# Reading a minibinder's interface with an Sce7726 family protein

The target is an Sce7726 family protein from the Terrabacteria group, possibly a single domain of it. The site combines strands, loops and helices, and presents several arginines alongside exposed tryptophan and aliphatic side chains.

Target sequence: MRDRDVRVSLLRHLHHEHQEPGTLFVDELDLGGLVRVDVAAINGSLWGYEIKSARDTLRRLPLQVEVYSRVLDHAALVVADRHHEHALDLLPDWWQIYVATATPDGVELMLERPGGQNPDVDPMQLAQLLWRDEALAELAERGLDRGVRSKPRRAVWQRLAESLDLPELQRCVRQRLKTRVGWRVGR

Starting design, a 64-residue helical minibinder: MKKLRKRVKEAILKIDVEGITDEQHAAVQNAKTDFVEEVIDNEIENWEEYVPELLEKIIKIIRQ

Structure prediction before any mutation:
């Protein structure tokens, strides 16, 4: 069972689960240059799905869990059966878990745990998902950009994280991620 | 050996270049993540030999 086979089954499932108009699916969403989310869904929440197929090790999972849990609203592990029990020890209780098994017709996903809302989002880590110019524009729209207009991106992120309450920060991050034109093209 | 790999991984992930465009910054972050995943975390034999290649790639990205 290969990662691509699990990814195809997952994406099919996610299109049924996320029927909110305007949902954007993103492959390999980079989180602050630390880790990448295999599949992200962006709608009224920021969702992340990590795939661990039978060919993968769980070596990267602890860092992925740490980073995803600081910025995502919902996180899920899609894990091959052979990894399932070990993976349970590595995940916070609010993470969703699917078990992937090979079948004659492809890959079957079984929901093992429904997951919930992330209680631990870190505003400064979340703000760092924005490009500097996006974060500065959000500050400028609110009249909060004075003193940081010429500062490095970290100062702009810090001002934004300190200035917006978490729900508003989450909304503007999702909005900017959905509307970002060309950030994948110019790479 | 294991300590060196971990320390180098942490150092690479902390690379943060100021004074570059958002597009350059994103490209640097992707290069770091690619290297960490493909070389460091996969425990490639002689992984140290690939570190100069990452640095050359980063320099190329930030050069206008």
């Amino acid at each position: 069972m290969r990662d691509r086979d699990v990814r195809v089954s997952l994406l099919r499932h996610l299109h049924h689960e996320h029927q909110e108009p305007g949902t954007l699916f993103v492959d390999e969403l980079d989180l602050g240059g630390l880790v990448r989310v295999d599949v992200a869904a962006i709608n009224g929440s920021l969702w992340g799905y990590e795939i661990k197929s039978a060919r993968d090790t769980l070596r990267r999972l602890p860092l992925q869990v740490e980073v995803y849990s600081r910025v995502l609203d919902h996180a899920a592990l899609v894990v091959a059966d052979r990894h399932h029990e070990h993976a349970l020890d590595l995940l916070p209780d609010w993470w969703q878990i699917y078990v992937a098994t090979a079948t004659p017709d492809g890959v079957e996903l079984m929901l093992e745990r429904p997951g919930g809302q992330n209680p631990d989002v870190d505003p400064m880590q979340l703000a760092q998902l924005l490009w500097r110019d996006e974060a500065l524009a959000e500050l400028a729209e609110r009249g909060l950009d004075r003193g940081v207009r010429s500062k490095p991106r970290r100062a702009v992120w810090q001002r934004l994280a300190e200035s917006l309450d978490l729900p508003e920060l989450q909304r503007c991050v999702r909005q900017r991620l959905k509307t970002r034109v060309g950030w994948r093209v110019g790479r | 050996m294991k300590k060196l790999r971990k320390r180098v991984k942490e150092a690479i992930l902390k690379i943060d270049v100021e004074g570059i465009t958002d597009e350059q910054h994103a490209a640097v972050q992707n290069a770091k993540t690619d290297f960490v995943e493909e070389v460091i975390d996969n425990e490639i034999e002689n992984w140290e030999e690939y570190v100069p290649e990452l640095l050359e790639k980063i320099i190329k990205i930030i050069r206008q």

All structures and effects on binding here are computed, not measured. Each variant is compared with the parent, the best design so far. Edits always refer to the binder.

## Helix 2 and its flanking loops

Binder Asp16, in a loop, grazes target Arg154. Asp41, on helix 2, packs on target Arg60 and hydrogen-bonds through its backbone to Arg59, which also forms a salt bridge with binder Glu43. Is D16E/D41E/E43K predicted to weaken or strengthen association?

Result: It weakens it greatly in the model, leaving no reliable pose. Lysine facing target Arg59 could turn attraction into repulsion, though the edits cannot be separated.

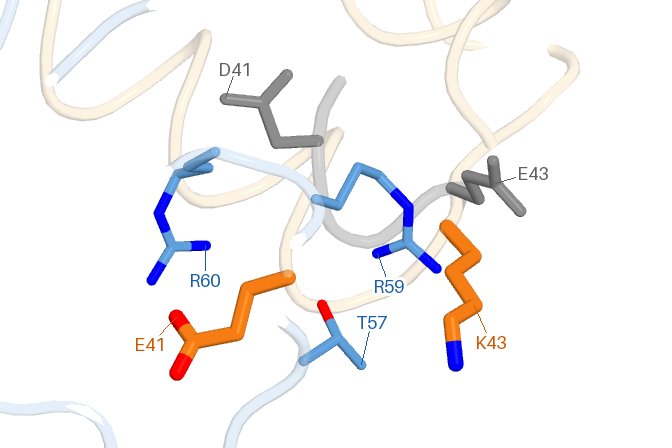
D41E/E43K on the parent's pose near target Thr57, Arg59 and Arg60, with old side chains gray, new ones orange and target residues blue. The close-ups each come from a single predicted structure, whose polar contacts are dashed; the text follows the consensus of the predictions, so the two can differ.

On helix 2, Ala26 brushes target Trp131, while Asp34 and Glu37 form salt bridges with target Arg36. How does A26E/D34Y/E37D affect the predicted favourability of binding?

Result: It goes down sharply, and the binder cannot be placed with confidence. Replacing one acid and shortening another may loosen the hold on target Arg36.

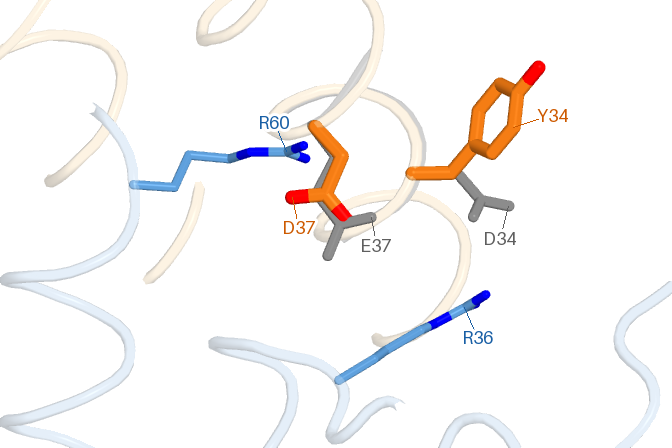
E37D/D34Y beside target Arg36 and Arg60.

Binder His25, on helix 2, packs against target Arg153 and Trp157; Glu37 pairs with target Arg36, and Asp41 meets Arg59 and Arg60. With H25K/E37D/D41S, would predicted binding get stronger?

Result: No, it is predicted to be much weaker, with no dependable pose. Adding a positive charge and removing a negative one plausibly suits these arginines poorly.

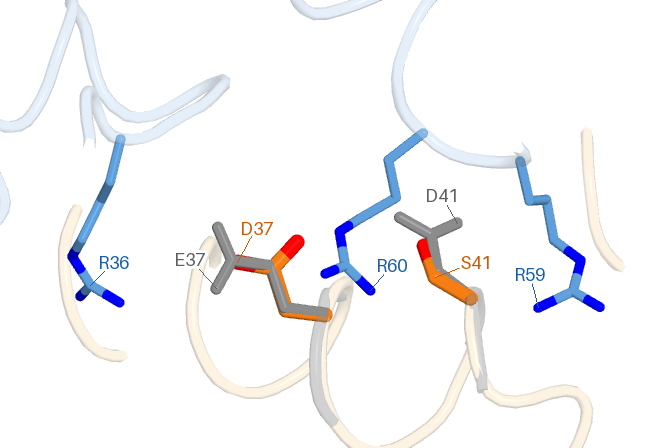
E37D/D41S on the parent's pose near target Arg36, Arg59 and Arg60.

The backbone of loop residue Ile20 hydrogen-bonds to target Arg153, against which binder His25 packs. Asn30, on helix 2, hydrogen-bonds to target Arg36 through both side chain and backbone. Is I20V/H25K/N30M expected to increase affinity?

Result: No; a large decrease is expected, and no convincing complex emerges. Lysine may be repelled by target Arg153, and methionine lacks asparagine's hydrogen-bonding amide.

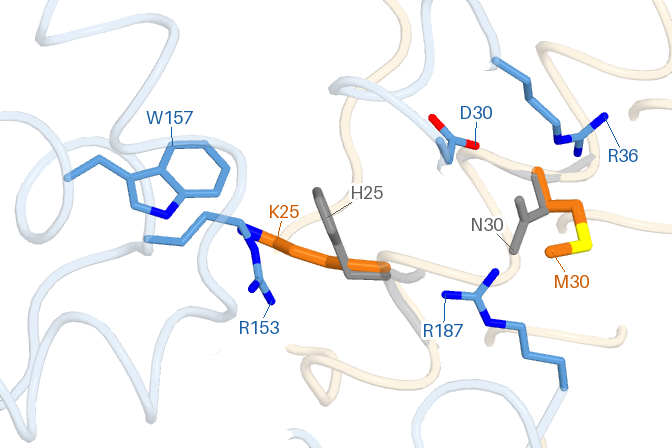
N30M/H25K on the parent's pose near target Asp30, Arg36, Arg153 and Trp157.

Suppose N30M alone were introduced, replacing the asparagine bonded to target Arg36. What would happen to predicted binding?

Result: It would probably weaken. Met30 only skims target Arg36, and binder His25 loses its packing on Trp157. Binder Glu37 gains contact with target Arg60, apparently too little to offset the lost hydrogen bonds.

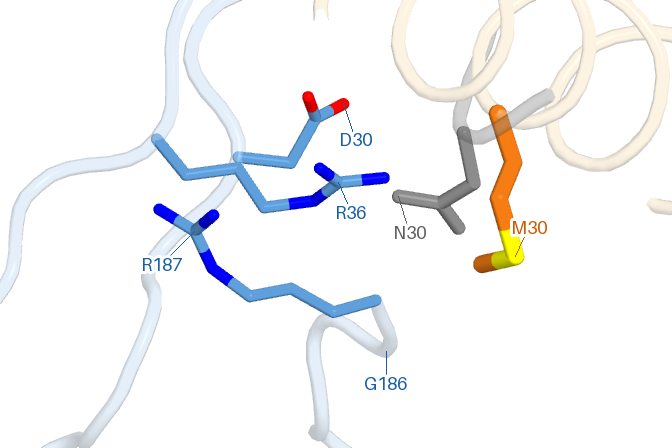
N30M beside target Asp30, Arg36 and Arg187.

Loop residue Glu18 rests on target Pro152, Glu23 on helix 2 packs on target Trp131, and Asn30 bonds to target Arg36. In which direction does E18I/E23Q/N30Y push predicted binding?

Result: Steeply downward, with the pose left uncertain. Losing Asn30 probably contributes, as may removing acids near a basic surface.

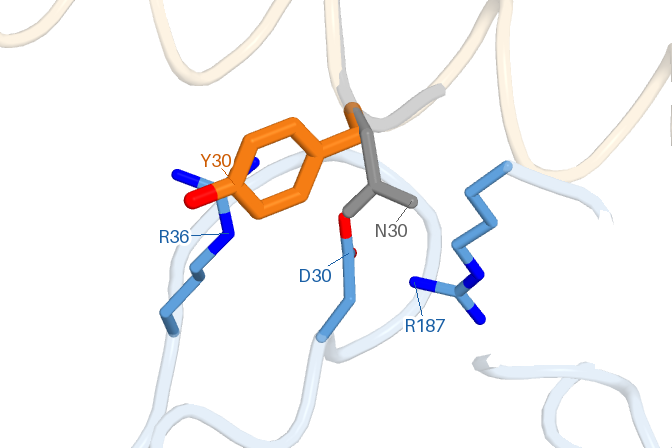
N30Y on the parent's pose near target Asp30, Arg36 and Arg187.

## Around target Arg153 and Trp157

Binder His25 lays its ring against target Arg153 and Trp157. Is H25F predicted to weaken or strengthen association?

Result: It does neither in the model, so the parent stays. Phe25 packs on the same target residues, suggesting that a flat ring matters more here than histidine's polar nitrogens.

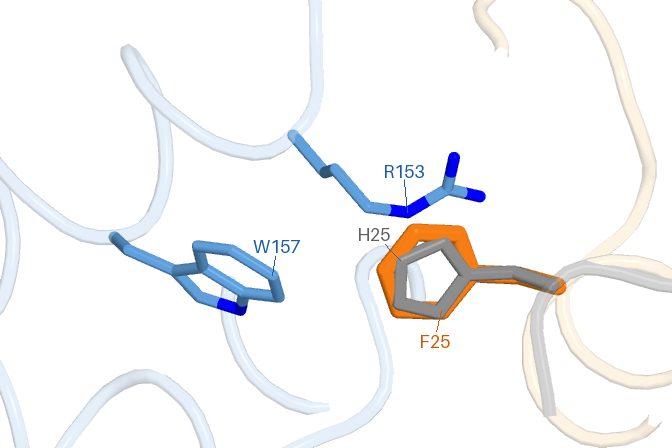
H25F beside target Arg153 and Trp157.

Leu13, on helix 1, packs on target Leu34. Loop residue Val17 lightly touches target Arg153, while His25 packs on Arg153 and Trp157. How does L13F/V17E/H25Q affect the predicted favourability of binding?

Result: It drops a long way, and no trustworthy pose remains. Glutamine removes the ring that histidine and phenylalanine share, although the other edits could equally be responsible.

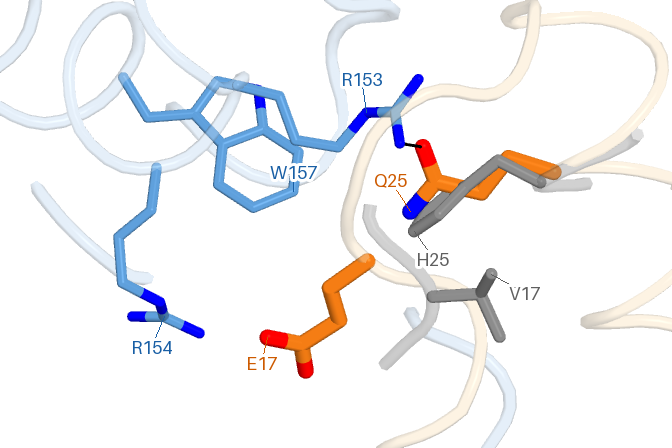
H25Q/V17E beside target Arg153, Arg154 and Trp157.

## The target's glycine loop and the edges of the site

On helix 2, Gln29 hydrogen-bonds to the backbone of target Gly32 and packs on Gly33. Binder Thr33 bonds to the Gly33 backbone and packs on target Val35 and Arg36, the partner of binder Glu37. With Q29S/T33W/E37H, would predicted binding get stronger?

Result: No, the prediction is far weaker, without a settled pose. Tryptophan may be too bulky where threonine sits so close to the target's backbone.

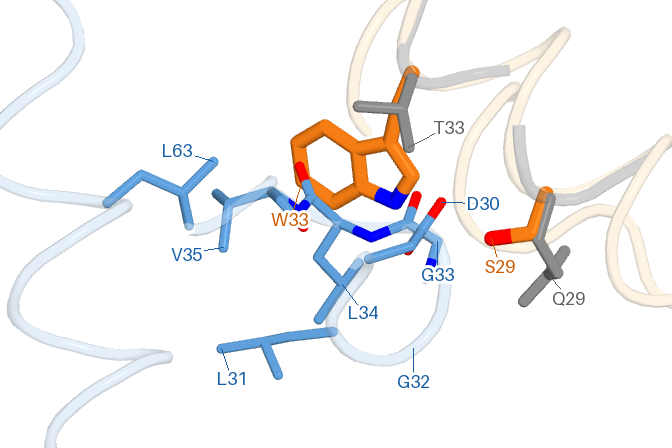
T33W/Q29S on the parent's pose near target Gly32, Gly33, Leu34 and Val35.

Lys9, on helix 1, grazes target Leu63; in the following loop, Asp16 brushes target Arg154 and Glu18 packs on Pro152. Is K9Q/D16N/E18Q expected to increase affinity?

Result: No; a decrease is expected, and the binder adopts a different pose. Gln9 meets target Val8 and Arg12, Asn16 contacts target Leu24, Phe25 and Trp183, and Gln18 bonds to target residues including Lys178 and Arg184. Neutralizing the loop's acids may reduce its attraction to the original basic patch.

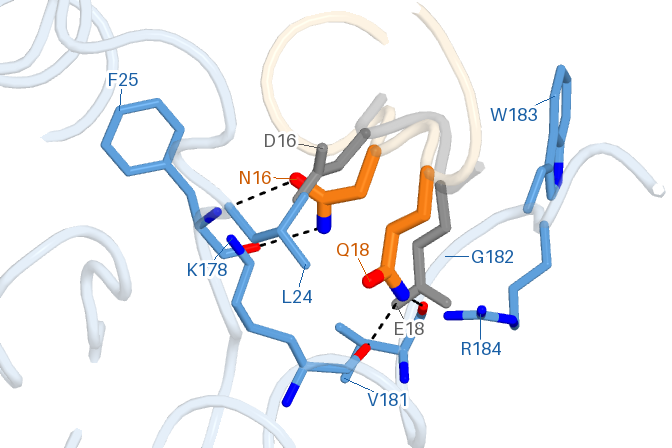
E18Q/D16N near target Leu24, Phe25, Lys178, Trp183 and Arg184, with the parent laid onto the variant's pose.

## Along the face of helix 2

Binder Glu23 packs on target Trp131, Ala26 just reaches that ring, and Glu37 pairs with target Arg36. Suppose E23Y/A26F/E37D were introduced. What would happen to predicted binding?

Result: It would probably weaken severely; the model finds no credible pose. The added rings may crowd target Trp131, but E37D also appears in other unfavourable combinations, so the cause is unresolved.

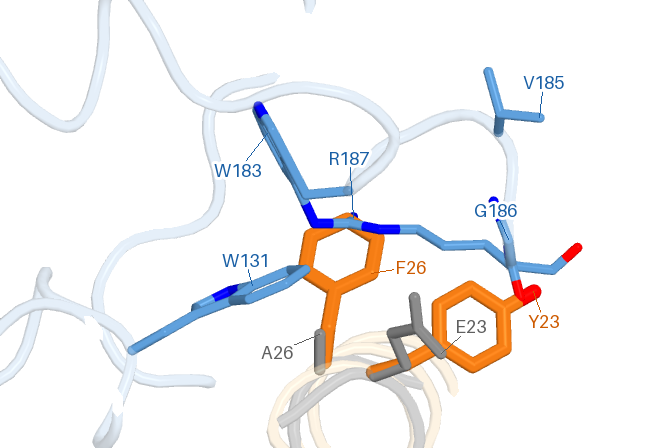
E23Y/A26F on the parent's pose near target Trp131, Trp183 and Arg187.

Binder Asn30 hydrogen-bonds to target Arg36, and glutamine carries the same amide one carbon farther out. In which direction does N30Q push predicted binding?

Result: Downward. Gln30 makes only glancing contact with target Arg36, and binder Thr33 loses its packing on Val35, although binder Glu37 now packs on target Arg60. Taken with N30M, this suggests that asparagine's short reach matters.

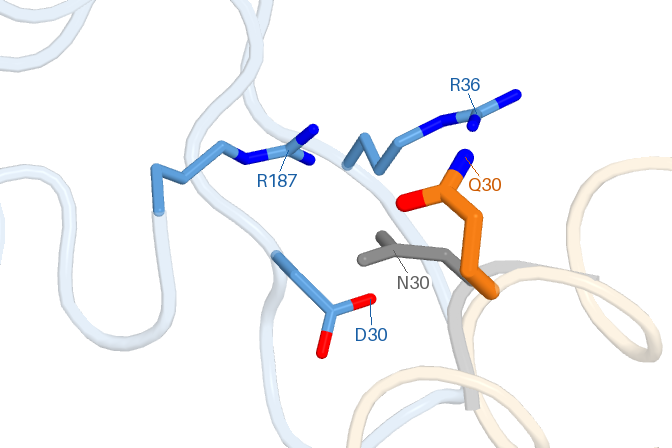
N30Q beside target Asp30, Arg36 and Arg187.

Binder Glu23 lies on target Trp131, Asp41 contacts target Arg59 and Arg60, and Glu43 forms a salt bridge with Arg59. Is E23I/D41E/E43Y predicted to weaken or strengthen association?

Result: It weakens it greatly in the model, and the placement becomes unreliable. As with D16E/D41E/E43K, position 41 is lengthened and the acid at 43 removed, so either may contribute.

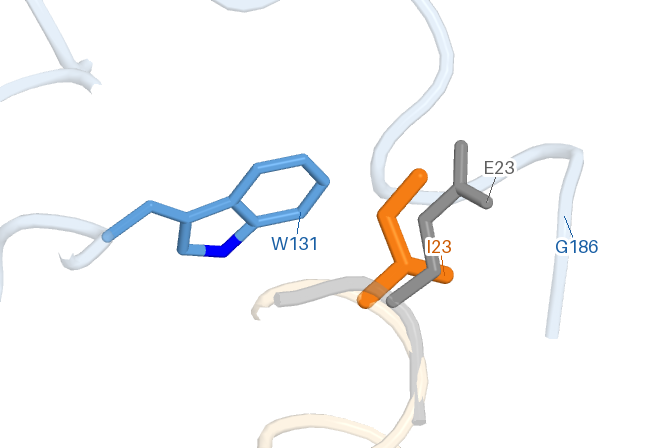
E23I on the parent's pose near target Trp131 and Gly186.

Lys32, on helix 2, makes only slight contact with target Gly33. How does K32F affect the predicted favourability of binding?

Result: It goes up greatly, and this variant becomes the parent. Phe32 packs on target Gly33, where the absence of a side chain probably lets a ring lie close to the backbone. Binder Thr33 gains packing on target Leu34, Glu37 packs on target Arg60, and Asp41 forms a salt bridge with Arg60. Binder Gln29 loses its hydrogen bond to target Gly32.

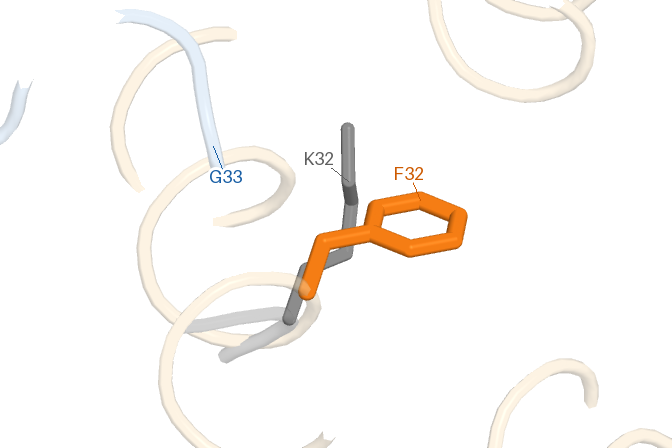
K32F beside target Gly33.

Binder Glu23 packs on target Trp131 and Phe32 on target Gly33, while Tyr50, on helix 3, has no lasting contact with the target. With E23R/F32K/Y50F, would predicted binding get stronger?

Result: No, it is predicted to weaken greatly. Arg23 and Phe50 make no persistent target contact, and Lys32 only skims target Gly33. Binder Gln29 regains its bond to target Gly32, but His25 loses target Trp157 and Thr33 loses target Leu34. Undoing K32F probably explains much of the drop, and Arg23 may add to it.

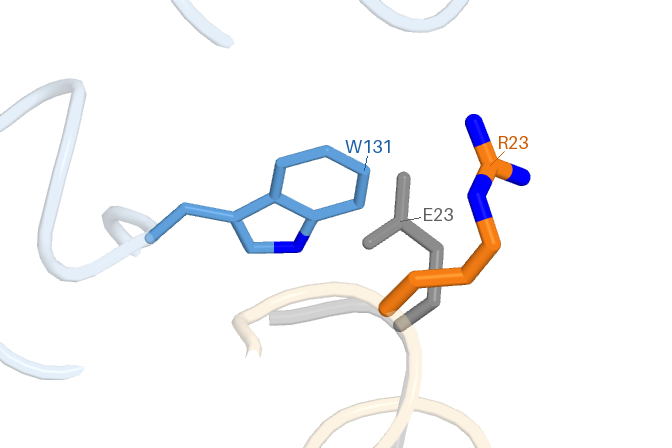
E23R beside target Trp131.

## Where helices 1 and 2 meet the target

In the current parent, Leu13 packs on target Arg154 and His25 on Arg153 and Trp157. Binder Glu37 forms salt bridges with target Arg36 and Arg60. Is L13E/H25F/E37K expected to increase affinity?

Result: Yes, an increase is expected, and all three edits pass into the new parent. Glu13 forms a salt bridge with target Arg154, Phe25 keeps histidine's packing, and Lys37 packs on target Arg60 despite their like charges. Binder Asp16 gains packing on target Pro152, and Asn30 on target Asp30. H25F alone was neutral earlier, which makes the new salt bridge a plausible contributor, though nothing isolates it.

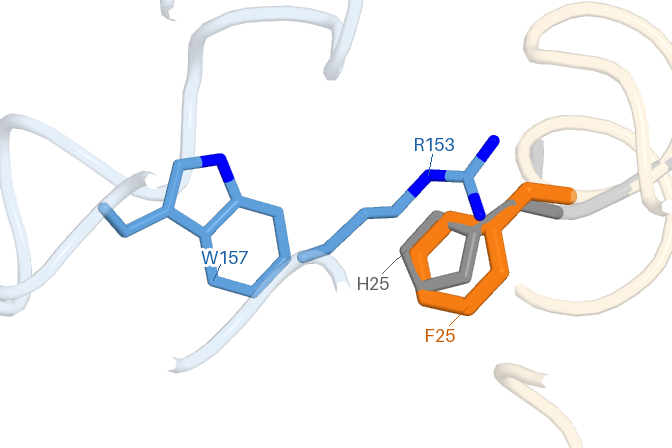
H25F beside target Arg153 and Trp157.

Arg5, on helix 1, packs on target Leu34 and Glu66 and forms a salt bridge with the latter. Suppose R5M were introduced. What would happen to predicted binding?

Result: Probably little change, so the parent keeps Arg5. Met5 packs on target Leu63 instead, perhaps trading the salt bridge for a hydrophobic contact of similar worth.

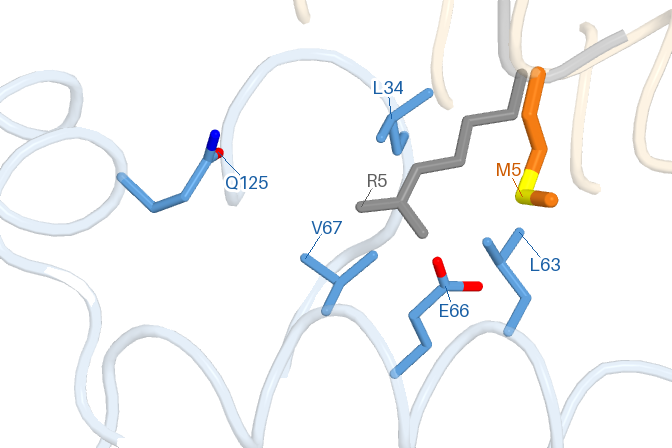
R5M beside target Leu34, Leu63, Glu66 and Val67.

Binder Thr33 hydrogen-bonds to target Asp30 and the backbone of Gly33 and Leu34, and packs along the target from Gly33 to Arg36. In which direction does T33K push predicted binding?

Result: Far downward, with no well-defined pose. Lysine probably cannot fit this snug position or reproduce the hydroxyl's bonds, and it brings positive charge near target Arg36.

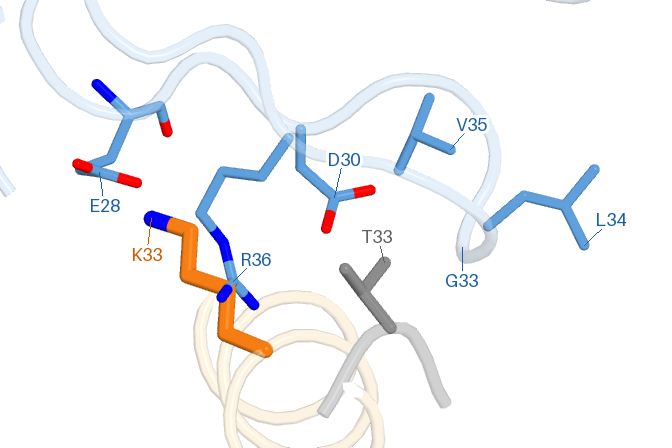
T33K on the parent's pose near target Asp30, Gly33, Leu34, Val35 and Arg36.

## What the target wants from a binder

The best design carries L13E/H25F/K32F/E37K. It has a confidently modelled interface and is predicted to bind far better than the starting design.

Final sequence: MKKLRKRVKEAIEKIDVEGITDEQFAAVQNAFTDFVKEVIDNEIENWEEYVPELLEKIIKIIRQ

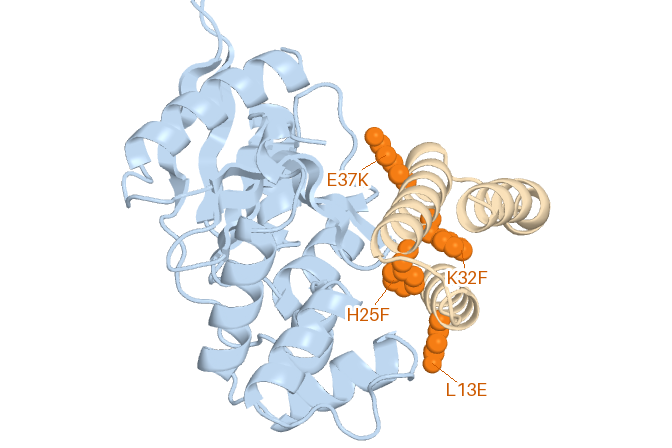
The final complex, with the target pale blue, the binder pale orange and side chains that differ from the start as orange spheres.

The predictions favour a close fit between helix 2 and the target's stretch from Asp30 to Arg36. Single edits give the firmest guidance: phenylalanine at binder position 32 to cover target Gly33, small polar threonine at 33, and asparagine at 30 to bond with target Arg36. At binder position 25, histidine or phenylalanine serves against target Arg153 and Trp157.

Around this core, the favoured design pairs binder acids with target arginines: Glu13 with Arg154, Asp16 and Asp22 with Arg153, Asp34 with Arg36, Asp41 with Arg60, and Glu43 with Arg59. Binder Glu23 packs on target Trp131. These contacts are worth preserving, though none was tested alone. Position 5 accepts arginine or methionine, and the salt bridges at 37 can be given up, at least alongside L13E/H25F.

The predictions argue against longer side chains at binder position 30, long or bulky ones at 33, and a return to lysine at 32. More tentatively, they discourage losing the ring at 25 or stripping acids from the loops that flank helix 2.